# Antibody Fv variants against ribosomal protein bS18

The target is the bacterial small ribosomal subunit protein bS18.

Target sequence: MPQKGKRCRFCKSQQDIIDYKDTSLLKGFMNERGKILSARITRLCSFHQRRLAQAIKRGREIALLPYAIK

Starting Fv, with the heavy chain (HC) and light chain (LC) each numbered sequentially: VH: EVQLVQSGAEVKKPGSSVKVSCKASGGSFSRLVISWVRQAPGQGLEWMGGIIIMPGYTNYAQKFQGRVTITADESTSTAYMELSSLRSEDTAVYYCARRLQFYPPPSKDGSSWGQGTLVTVSS VL: NFMLTQPHSVSESPGKTVTISCTRSSGSIFDNYVYWYQQRPGSAPTTVIYRDTNRNSGVPDRFSGSIDSSSNSASLTISGLKTEDEADYYCQSTIDDGVDVVFGGGTKLTVL

The predicted pose of the binder on its target:
């Protein structure tokens, strides 16, 4: 669970758009099975956690990122 | 091949702290998960905690909660483990080990271990 | 979390085959990757198998890893045993949080 009132890294950088083509960045928020890490682990606010999930989903749809395996 | 080099052996008094370093070379530090594992004489491997370098998340085994702190410095590609309130039963070899955070990793990238750091706690 | 149980020791003659088991107490062994480590006396552990079945660089093909859902276990199989294989062997499973791991208790392999 993200902590109430904490600013996440994308809030601090004022980055509201998480680029689905930036696979190096997005992979930093996935585990070794390709599953998206929970907000407790990513330390993202709910806004950016949702944007991250959308970007990863888009990356998977165009084969830039894997779907979760095993 | 990512190599892990640890700081040297230490002799400590009970009640003090120790901070062991683990320098990674030969790969992308930001894509690593670093585990800290200790081994008391004649005993098995005991996981103490670990860090996902990016996003910087740490977690610790319940046994060590409150006494262990794991950190990383990306500019030097170095992870640290600090164990406080040392006791004689903390005498052990302390290892760092790494793996890649996500799948699919670059092909053939397995895991590797540091050489170990002997910490002796004696009165 | 779950536990991983290994036999305390196994022994076998040179040239023979040994299998070291690693049984998961709850949840499915398929849910998380298993790693196998070898530790010779006085040395740091080294990785033999990563992500269930993949041999680490430099590991002879007589070492193999496998997963069996029916027994909920992972296995390390060593064929053509050599005296140099005498070591402690540990299995380890990853956890979905991306950071936690679970170690088995270790198995002492003696080559007689």
């Amino acid at each position: 669970m993200p902590q109430k009132g904490k600013r996440c890294r994308f809030c601090k950088s004022q980055q509201d758009i998480i680029d689905y083509k930036d696979t190096s960045l997005l992979k930093g928020f996935m585990n070794e099975r390709g599953k998206i890490l929970s907000a407790r682990i990513t330390r993202l606010c709910s806004f950016h956690q949702r944007r991250l999930a959308q970007a990863i989903k888009r990356g998977r749809e165009i084969a830039l990122l894997p779907y979760a395996i095993k | 091949e990512v190599q892990l080099v640890q700081s040297g052996a230490e002799v400590k008094k009970p009640g003090s702290s120790v901070k062991v370093s683990c320098k990674a070379s030969g790969g992308s530090f930001s894509r690593l998960v670093i585990s800290w594992v200790r081994q008391a004489p004649g005993q098995g491997l005991e996981w103490m905690g670990g860090i996902i370098i990016m996003p910087g998340y740490t977690n610790y085994a319940q046994k060590f909660q409150g006494r262990v702190t794991i950190t990383a410095d990306e500019s030097t590609s170095t992870a640290y483990m600090e164990l406080s309130s040392l006791r004689s039963e903390d005498t052990a070899v302390y290892y760092c080990a790494r793996r890649l955070q996500f799948y699919p990793p670059p092909s053939k990238d397995g895991s590797s271990w540091g050489q170990g750091t002997l910490v002796t706690v004696s009165s | 979390n779950f536990m991983l149980t290994q036999p305390h020791s196994v022994s076998e003659s040179p040239g023979k085959t040994v299998t070291i088991s690693c049984t998961r107490s709850s949840g499915s062994i398929f849910d998380n990757y298993v790693y196998w480590y070898q530790q010779r006396p006085g040395s740091a552990p080294t990785t033999v198998i990563y992500r269930d079945t993949n041999r680490n660089s430099g590991v002879p093909d007589r070492f193999s890893g496998s997963i069996d859902s029916s027994s909920n276990s992972a296995s390390l199989t060593i064929s053509g045993l050599k005296t140099e294989d005498e070591a402690d062997y540990y299995c380890q499973s990853t956890i979905d949080d991306g950071v936690d791991v679970v170690f088995g208790g270790g198995t002492k392999l003696t080559v007689l």

Nothing here is measured experimentally; all structures and binding effects are computed predictions.

## LC I29Y and LC D31Y

If LC I29Y and LC D31Y were made, binding would be expected to suffer. In CDR-L1, LC I29 has no stable contact with the target, while the LC D31 backbone hydrogen-bonds to target R33. This candidate cannot be placed reliably on the target, so contacts cannot explain the result. The starting design remains the parent sequence.

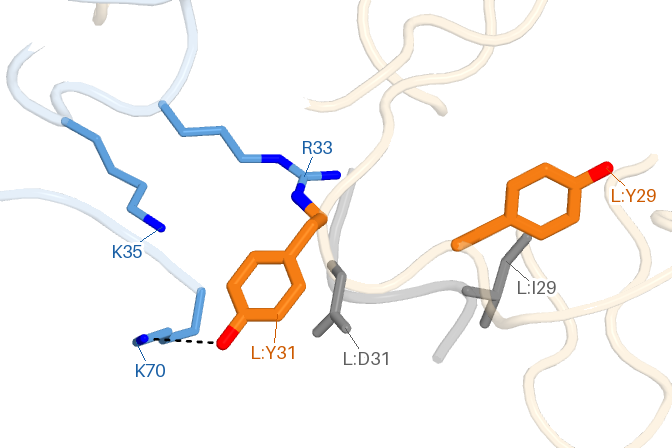
LC D31Y and LC I29Y with target R33, K35 and K70, showing old side chains in gray, new ones in orange and target residues in blue. Here and below, any dashes link polar atoms that lie close in one sampled model; some don't hold up in repeat predictions, and the text doesn't count them.

## HC L100G and LC D31T

Summary for HC L100G with LC D31T: a roughly neutral change in predicted binding. HC 100, in CDR-H3, only grazes target E32 as either leucine or glycine. LC T31 keeps the hydrogen bond to target R33, plausibly because that bond uses the binder's backbone. HC Q101 stops packing against target G28 at no evident cost. Neither mutation is kept.

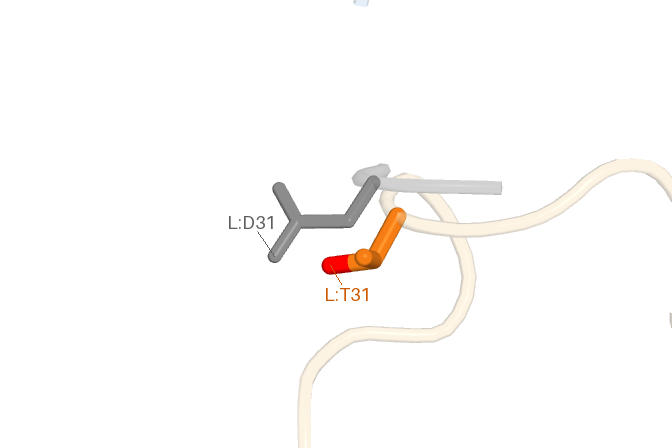
LC D31T, with no target residue near enough to draw.

## HC F102L

As far as predicted binding goes, HC F102L is about neutral. The CDR-H3 phenylalanine lies against target K27, whereas leucine lies against target M30, so one packing contact seems to substitute for another. The parent sequence is unchanged.

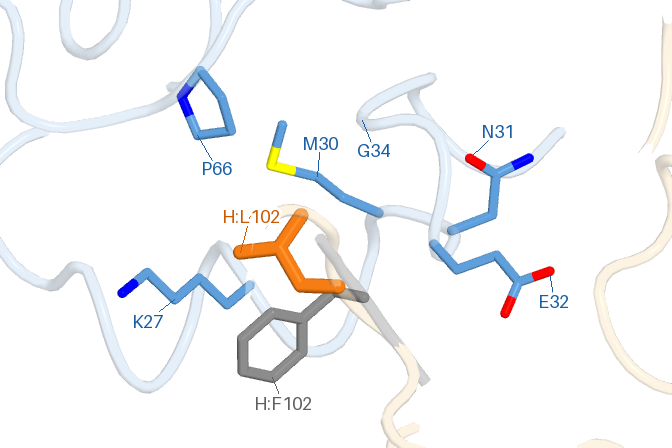
HC F102L with target K27, M30, N31, E32 and P66.

## HC P55E

After HC P55E, the binder is predicted to lose affinity relative to the parent sequence. The CDR-H2 proline rests against T42 in a target helix, and the glutamate candidate has no dependable bound structure. A charged side chain may be a poor replacement at a packing site, though no new contacts are available to confirm this. The mutation is dropped.

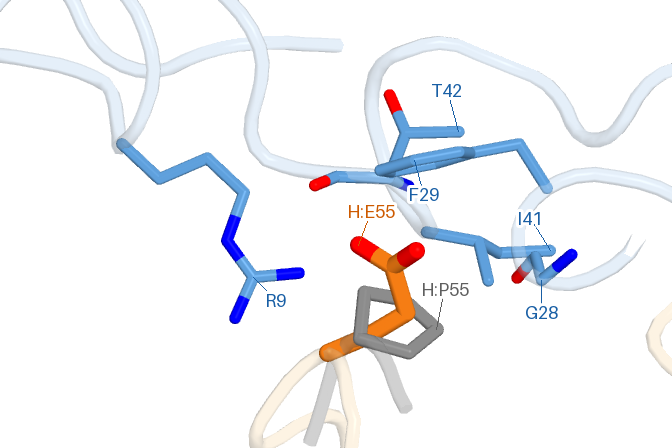
HC P55E, laid onto the parent's pose, with target R9, G28, F29, I41 and T42.

## LC F30G and LC Y33S

Carrying LC F30G and LC Y33S, the binder is expected to attach more firmly. In CDR-L1, LC F30 only brushes target K70, and LC Y33 packs against target E32, R33 and K70. Afterwards, LC S33 hydrogen-bonds to target E32 and R33, and the backbone bond to target R33 comes from LC G30 instead of LC D31.

Smaller residues may let polar groups approach this charged target loop more closely, although neither mutation is tested alone. Both enter the parent sequence.

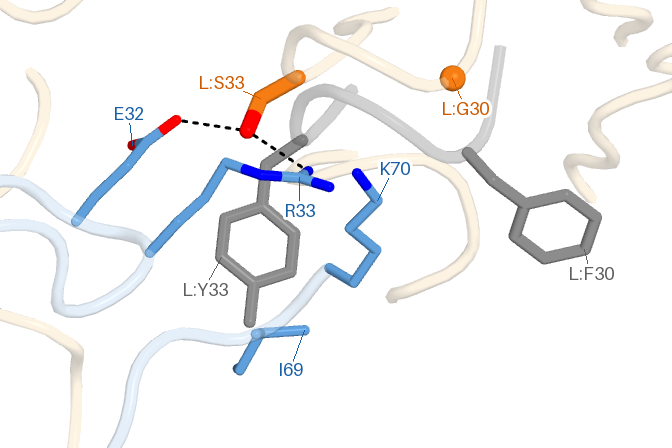
LC Y33S and LC F30G with target E32, R33, I69 and K70.

## HC M54F

If HC M54F were made, modelled binding would improve. The CDR-H2 methionine packs against G28 and F29 in a target helix, and phenylalanine keeps both contacts while also reaching target R9. Its broad, rigid ring probably covers this surface more fully. Elsewhere, HC R31 gains hydrogen bonds to target S24, and HC Y57 settles against target R40. The mutation is carried forward.

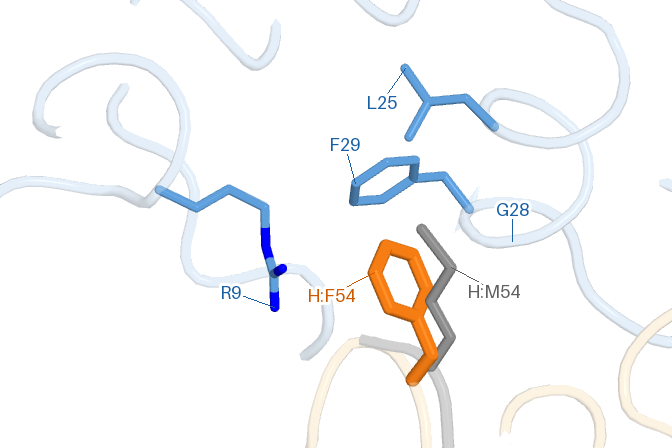
HC M54F with target R9, L25, G28 and F29.

## HC F54L and LC N32Q

Summary for HC F54L with LC N32Q: a predicted setback. HC L54 still covers target G28 and F29 and adds target L25, but meets target R9 through a backbone hydrogen bond instead of packing. HC R31 loses its bonds to target S24 and sits near the like-charged target K27, while HC Y57 stops packing against target R40.

LC 32, in CDR-L1, hardly meets target R33 in either form, so losing the ring is the likelier cause, though it is not isolated. Neither mutation is kept.

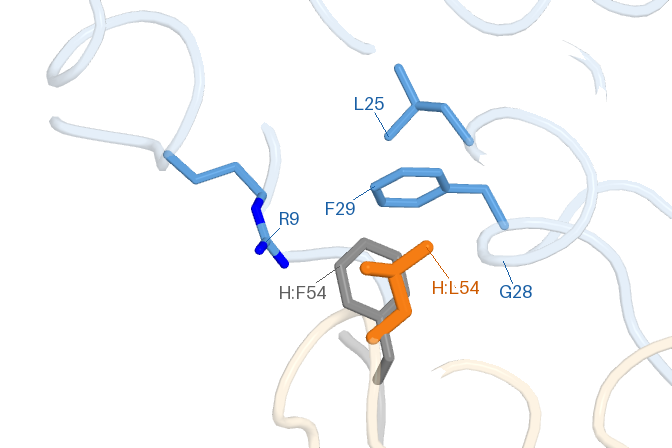
HC F54L with target R9, L25, G28 and F29.

## HC P55L

As far as predicted binding goes, HC P55L is strongly beneficial. In the current parent sequence, the proline packs against target F29 and T42 and makes a backbone hydrogen bond to target R9. Leucine gives up that bond but spans target F29, I41 and T42.

Its longer, branched side chain probably fills this largely hydrophobic patch better, which would also fit the poor result with glutamate. The gain comes even though HC Y57 no longer packs against target R40. HC L55 joins the parent sequence.

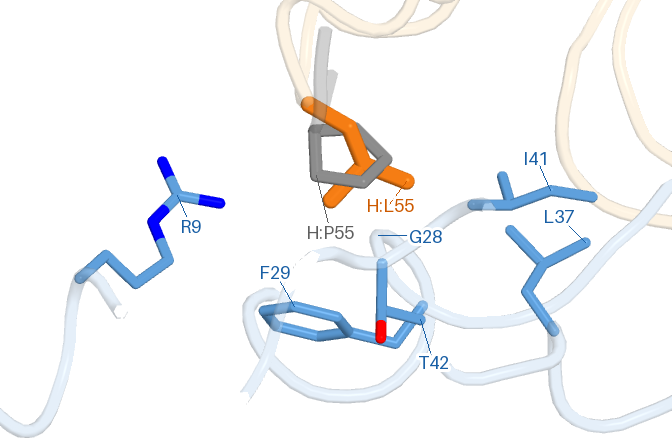
HC P55L with target R9, G28, F29, L37, I41 and T42.

## HC Q101Y and LC R51H

After HC Q101Y and LC R51H, computed affinity falls below that of the parent sequence. HC Q101, in CDR-H3, hydrogen-bonds to the backbone of target G28 and M30. Tyrosine loses those bonds and packs against target N31 and L37, retaining the main-chain bond with target E32. LC 51, in CDR-L2, lies against target E32 either way. The ring probably cannot replace the amide's bonds, although the lost arginine charge may also matter. Both mutations are dropped.

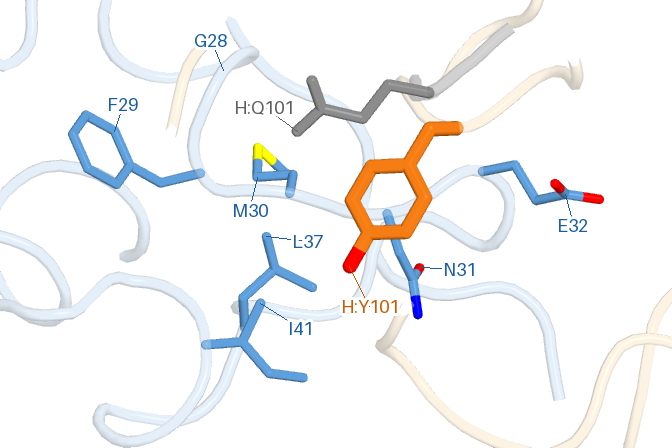
HC Q101Y with target G28, M30, N31, E32 and L37.

## LC Y35H and LC D97L

Carrying LC Y35H and LC D97L, the binder is predicted to attach far less firmly. LC Y35, in CDR-L1, hydrogen-bonds to and packs against target E32, which the shorter histidine scarcely reaches. LC D97, in CDR-L3, hydrogen-bonds to target N31, whereas leucine merely grazes target I41.

CDR-H3 contacts shift too, with HC Q101 losing its bonds to target G28 and M30. The combined loss of polar contacts likely explains the drop, but each mutation's share is unknown. The parent sequence stands.

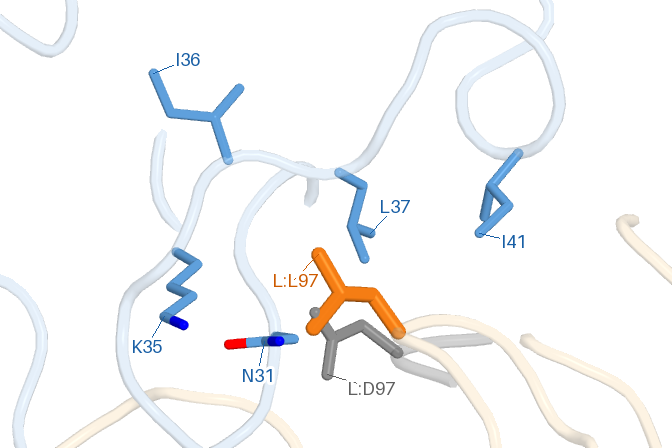
LC D97L with target N31, K35, I36, L37 and I41.

## HC Q101G and LC R51Y

If HC Q101G and LC R51Y were made, binding would be expected to weaken. Glycine has no side chain to bond with the backbone of target G28 and M30, and it only skims target E32. LC Y51 packs against target E32 as arginine does. This again suggests that the glutamine amide matters, with the same caveat that LC R51 changes alongside it. Neither mutation is retained.

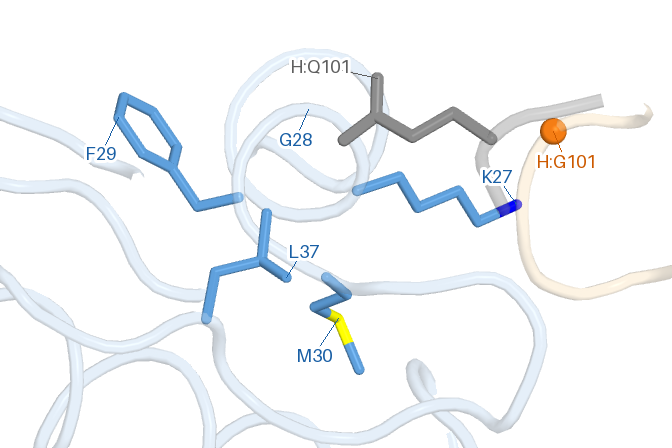
HC Q101G with target K27, G28, F29, M30 and L37.

## HC F102L on the current parent sequence

Summary for HC F102L in this background: a setback in predicted binding. The phenylalanine now spans target K27, M30 and P66, while leucine reaches only target L37. HC Y103 picks up target P66, apparently without compensating. The same mutation is neutral in the starting design, perhaps because the ring has less packing to lose there. HC F102 stays.

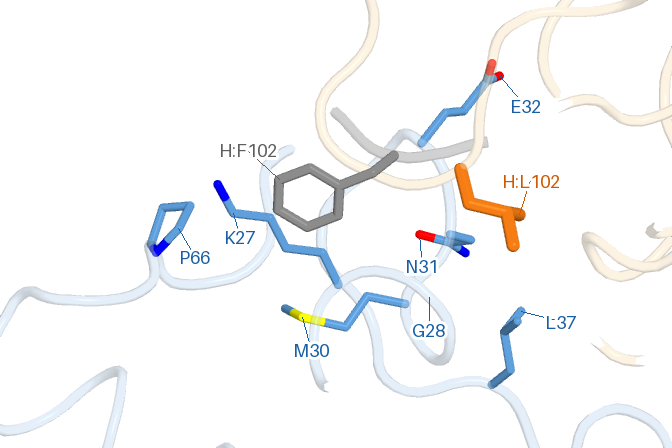
HC F102L with target K27, G28, M30, L37 and P66.

## HC I52F

As far as modelled binding goes, HC I52F is detrimental. The CDR-H2 isoleucine lightly touches target L37 and I41, and phenylalanine finds no lasting contact. The LC gains contacts, including a salt bridge from LC D97 to target K35, but HC R99 loses its salt bridge with target E32. The bulkier ring may disturb how the neighboring loops sit. The mutation is not kept.

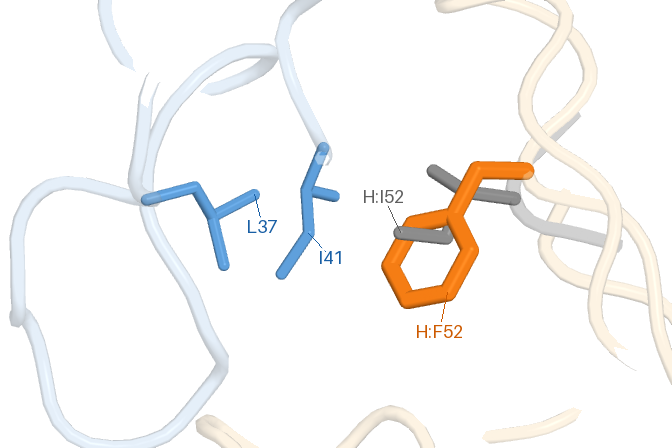
HC I52F with target L37 and I41.

## HC Y103F and LC Y35P

After HC Y103F and LC Y35P, the binder shows a large predicted loss of affinity. HC 103, in CDR-H3, trades packing against target E32 for a main-chain hydrogen bond with it. Proline at LC 35 lacks tyrosine's hydroxyl and reach, and loses contact with the target. The HC R99 salt bridge to target E32 and the HC Q101 bond to target G28 also disappear. Either mutation could be disrupting this network, and both are dropped.

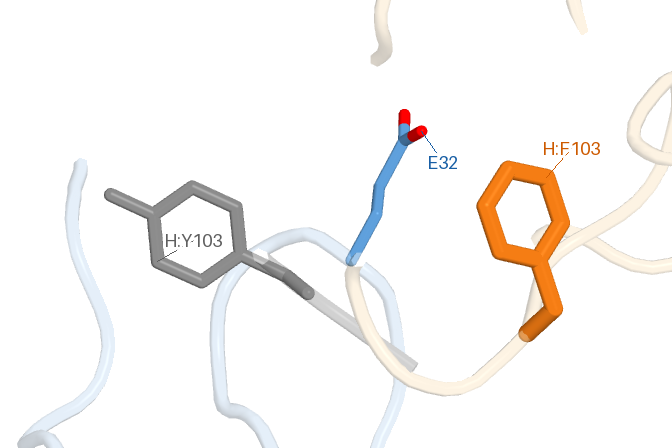
HC Y103F with target E32, the old binder laid onto the new pose.

## HC Y103H

Carrying HC Y103H, the binder is expected to attach much less firmly. Histidine keeps the packing against target E32 and even adds hydrogen bonds to it, so its own contacts do not explain the loss. However, HC R99 loses its salt bridge to target E32, and HC Q101 loses its hold on target G28. Histidine may rearrange CDR-H3 at the expense of more valuable interactions. The parent sequence keeps tyrosine.

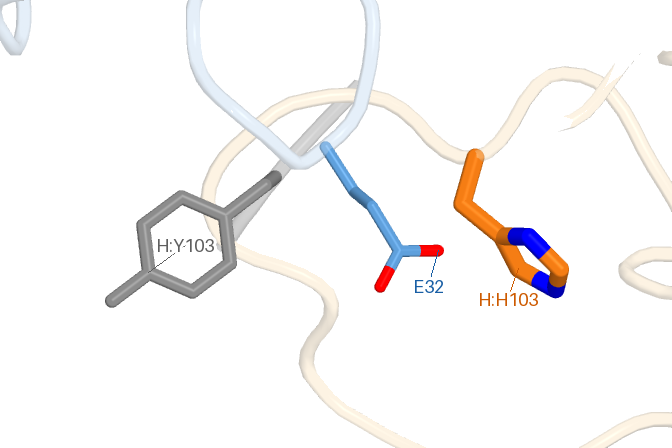
HC Y103H with target E32, the old binder laid onto the new pose.

## LC F30G, LC Y33S, HC M54F and HC P55L combined

The best design carries these four mutations. It is predicted to bind far better than the start, and its interface is modelled with confidence.

Final sequence: VH: EVQLVQSGAEVKKPGSSVKVSCKASGGSFSRLVISWVRQAPGQGLEWMGGIIIFLGYTNYAQKFQGRVTITADESTSTAYMELSSLRSEDTAVYYCARRLQFYPPPSKDGSSWGQGTLVTVSS VL: NFMLTQPHSVSESPGKTVTISCTRSSGSIGDNSVYWYQQRPGSAPTTVIYRDTNRNSGVPDRFSGSIDSSSNSASLTISGLKTEDEADYYCQSTIDDGVDVVFGGGTKLTVL

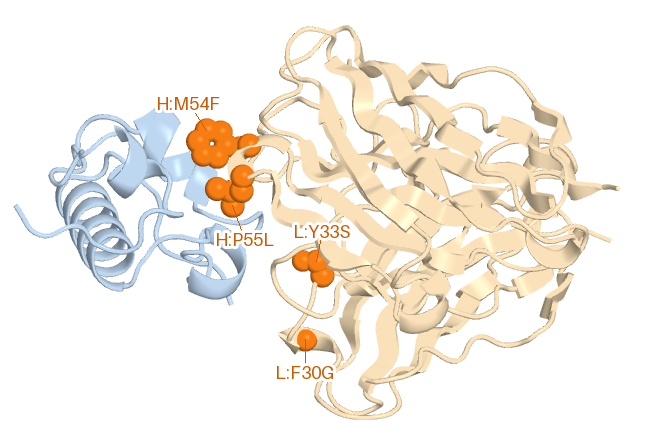
The whole final complex, with the target in pale blue, the binder in pale orange and side chains that differ from the start as orange spheres.

## What the predictions favor against bS18

In CDR-H2, the predictions favor hydrophobic side chains: an aromatic ring at HC 54 over target R9, G28 and F29, and leucine at HC 55 against target F29, I41 and T42.

Around the target loop from M30 to R33, they favor a polar network. Target E32 takes a salt bridge from HC R99 and hydrogen bonds from LC S33 and LC Y35. The HC Q101 amide bonds to the target backbone, LC D97 to target N31, and the LC G30 backbone to target R33. The LC preferences and that for HC Q101 rest on paired mutations, whereas single mutations support phenylalanine at HC 102 and tyrosine over histidine at HC 103.

The predictions disfavor glutamate at HC 55, phenylalanine at HC 52, and paired aromatic residues at LC 29 and 31 or LC 30 and 33. They also disfavor new contacts that cost the HC R99 salt bridge or the HC Q101 hydrogen bonds.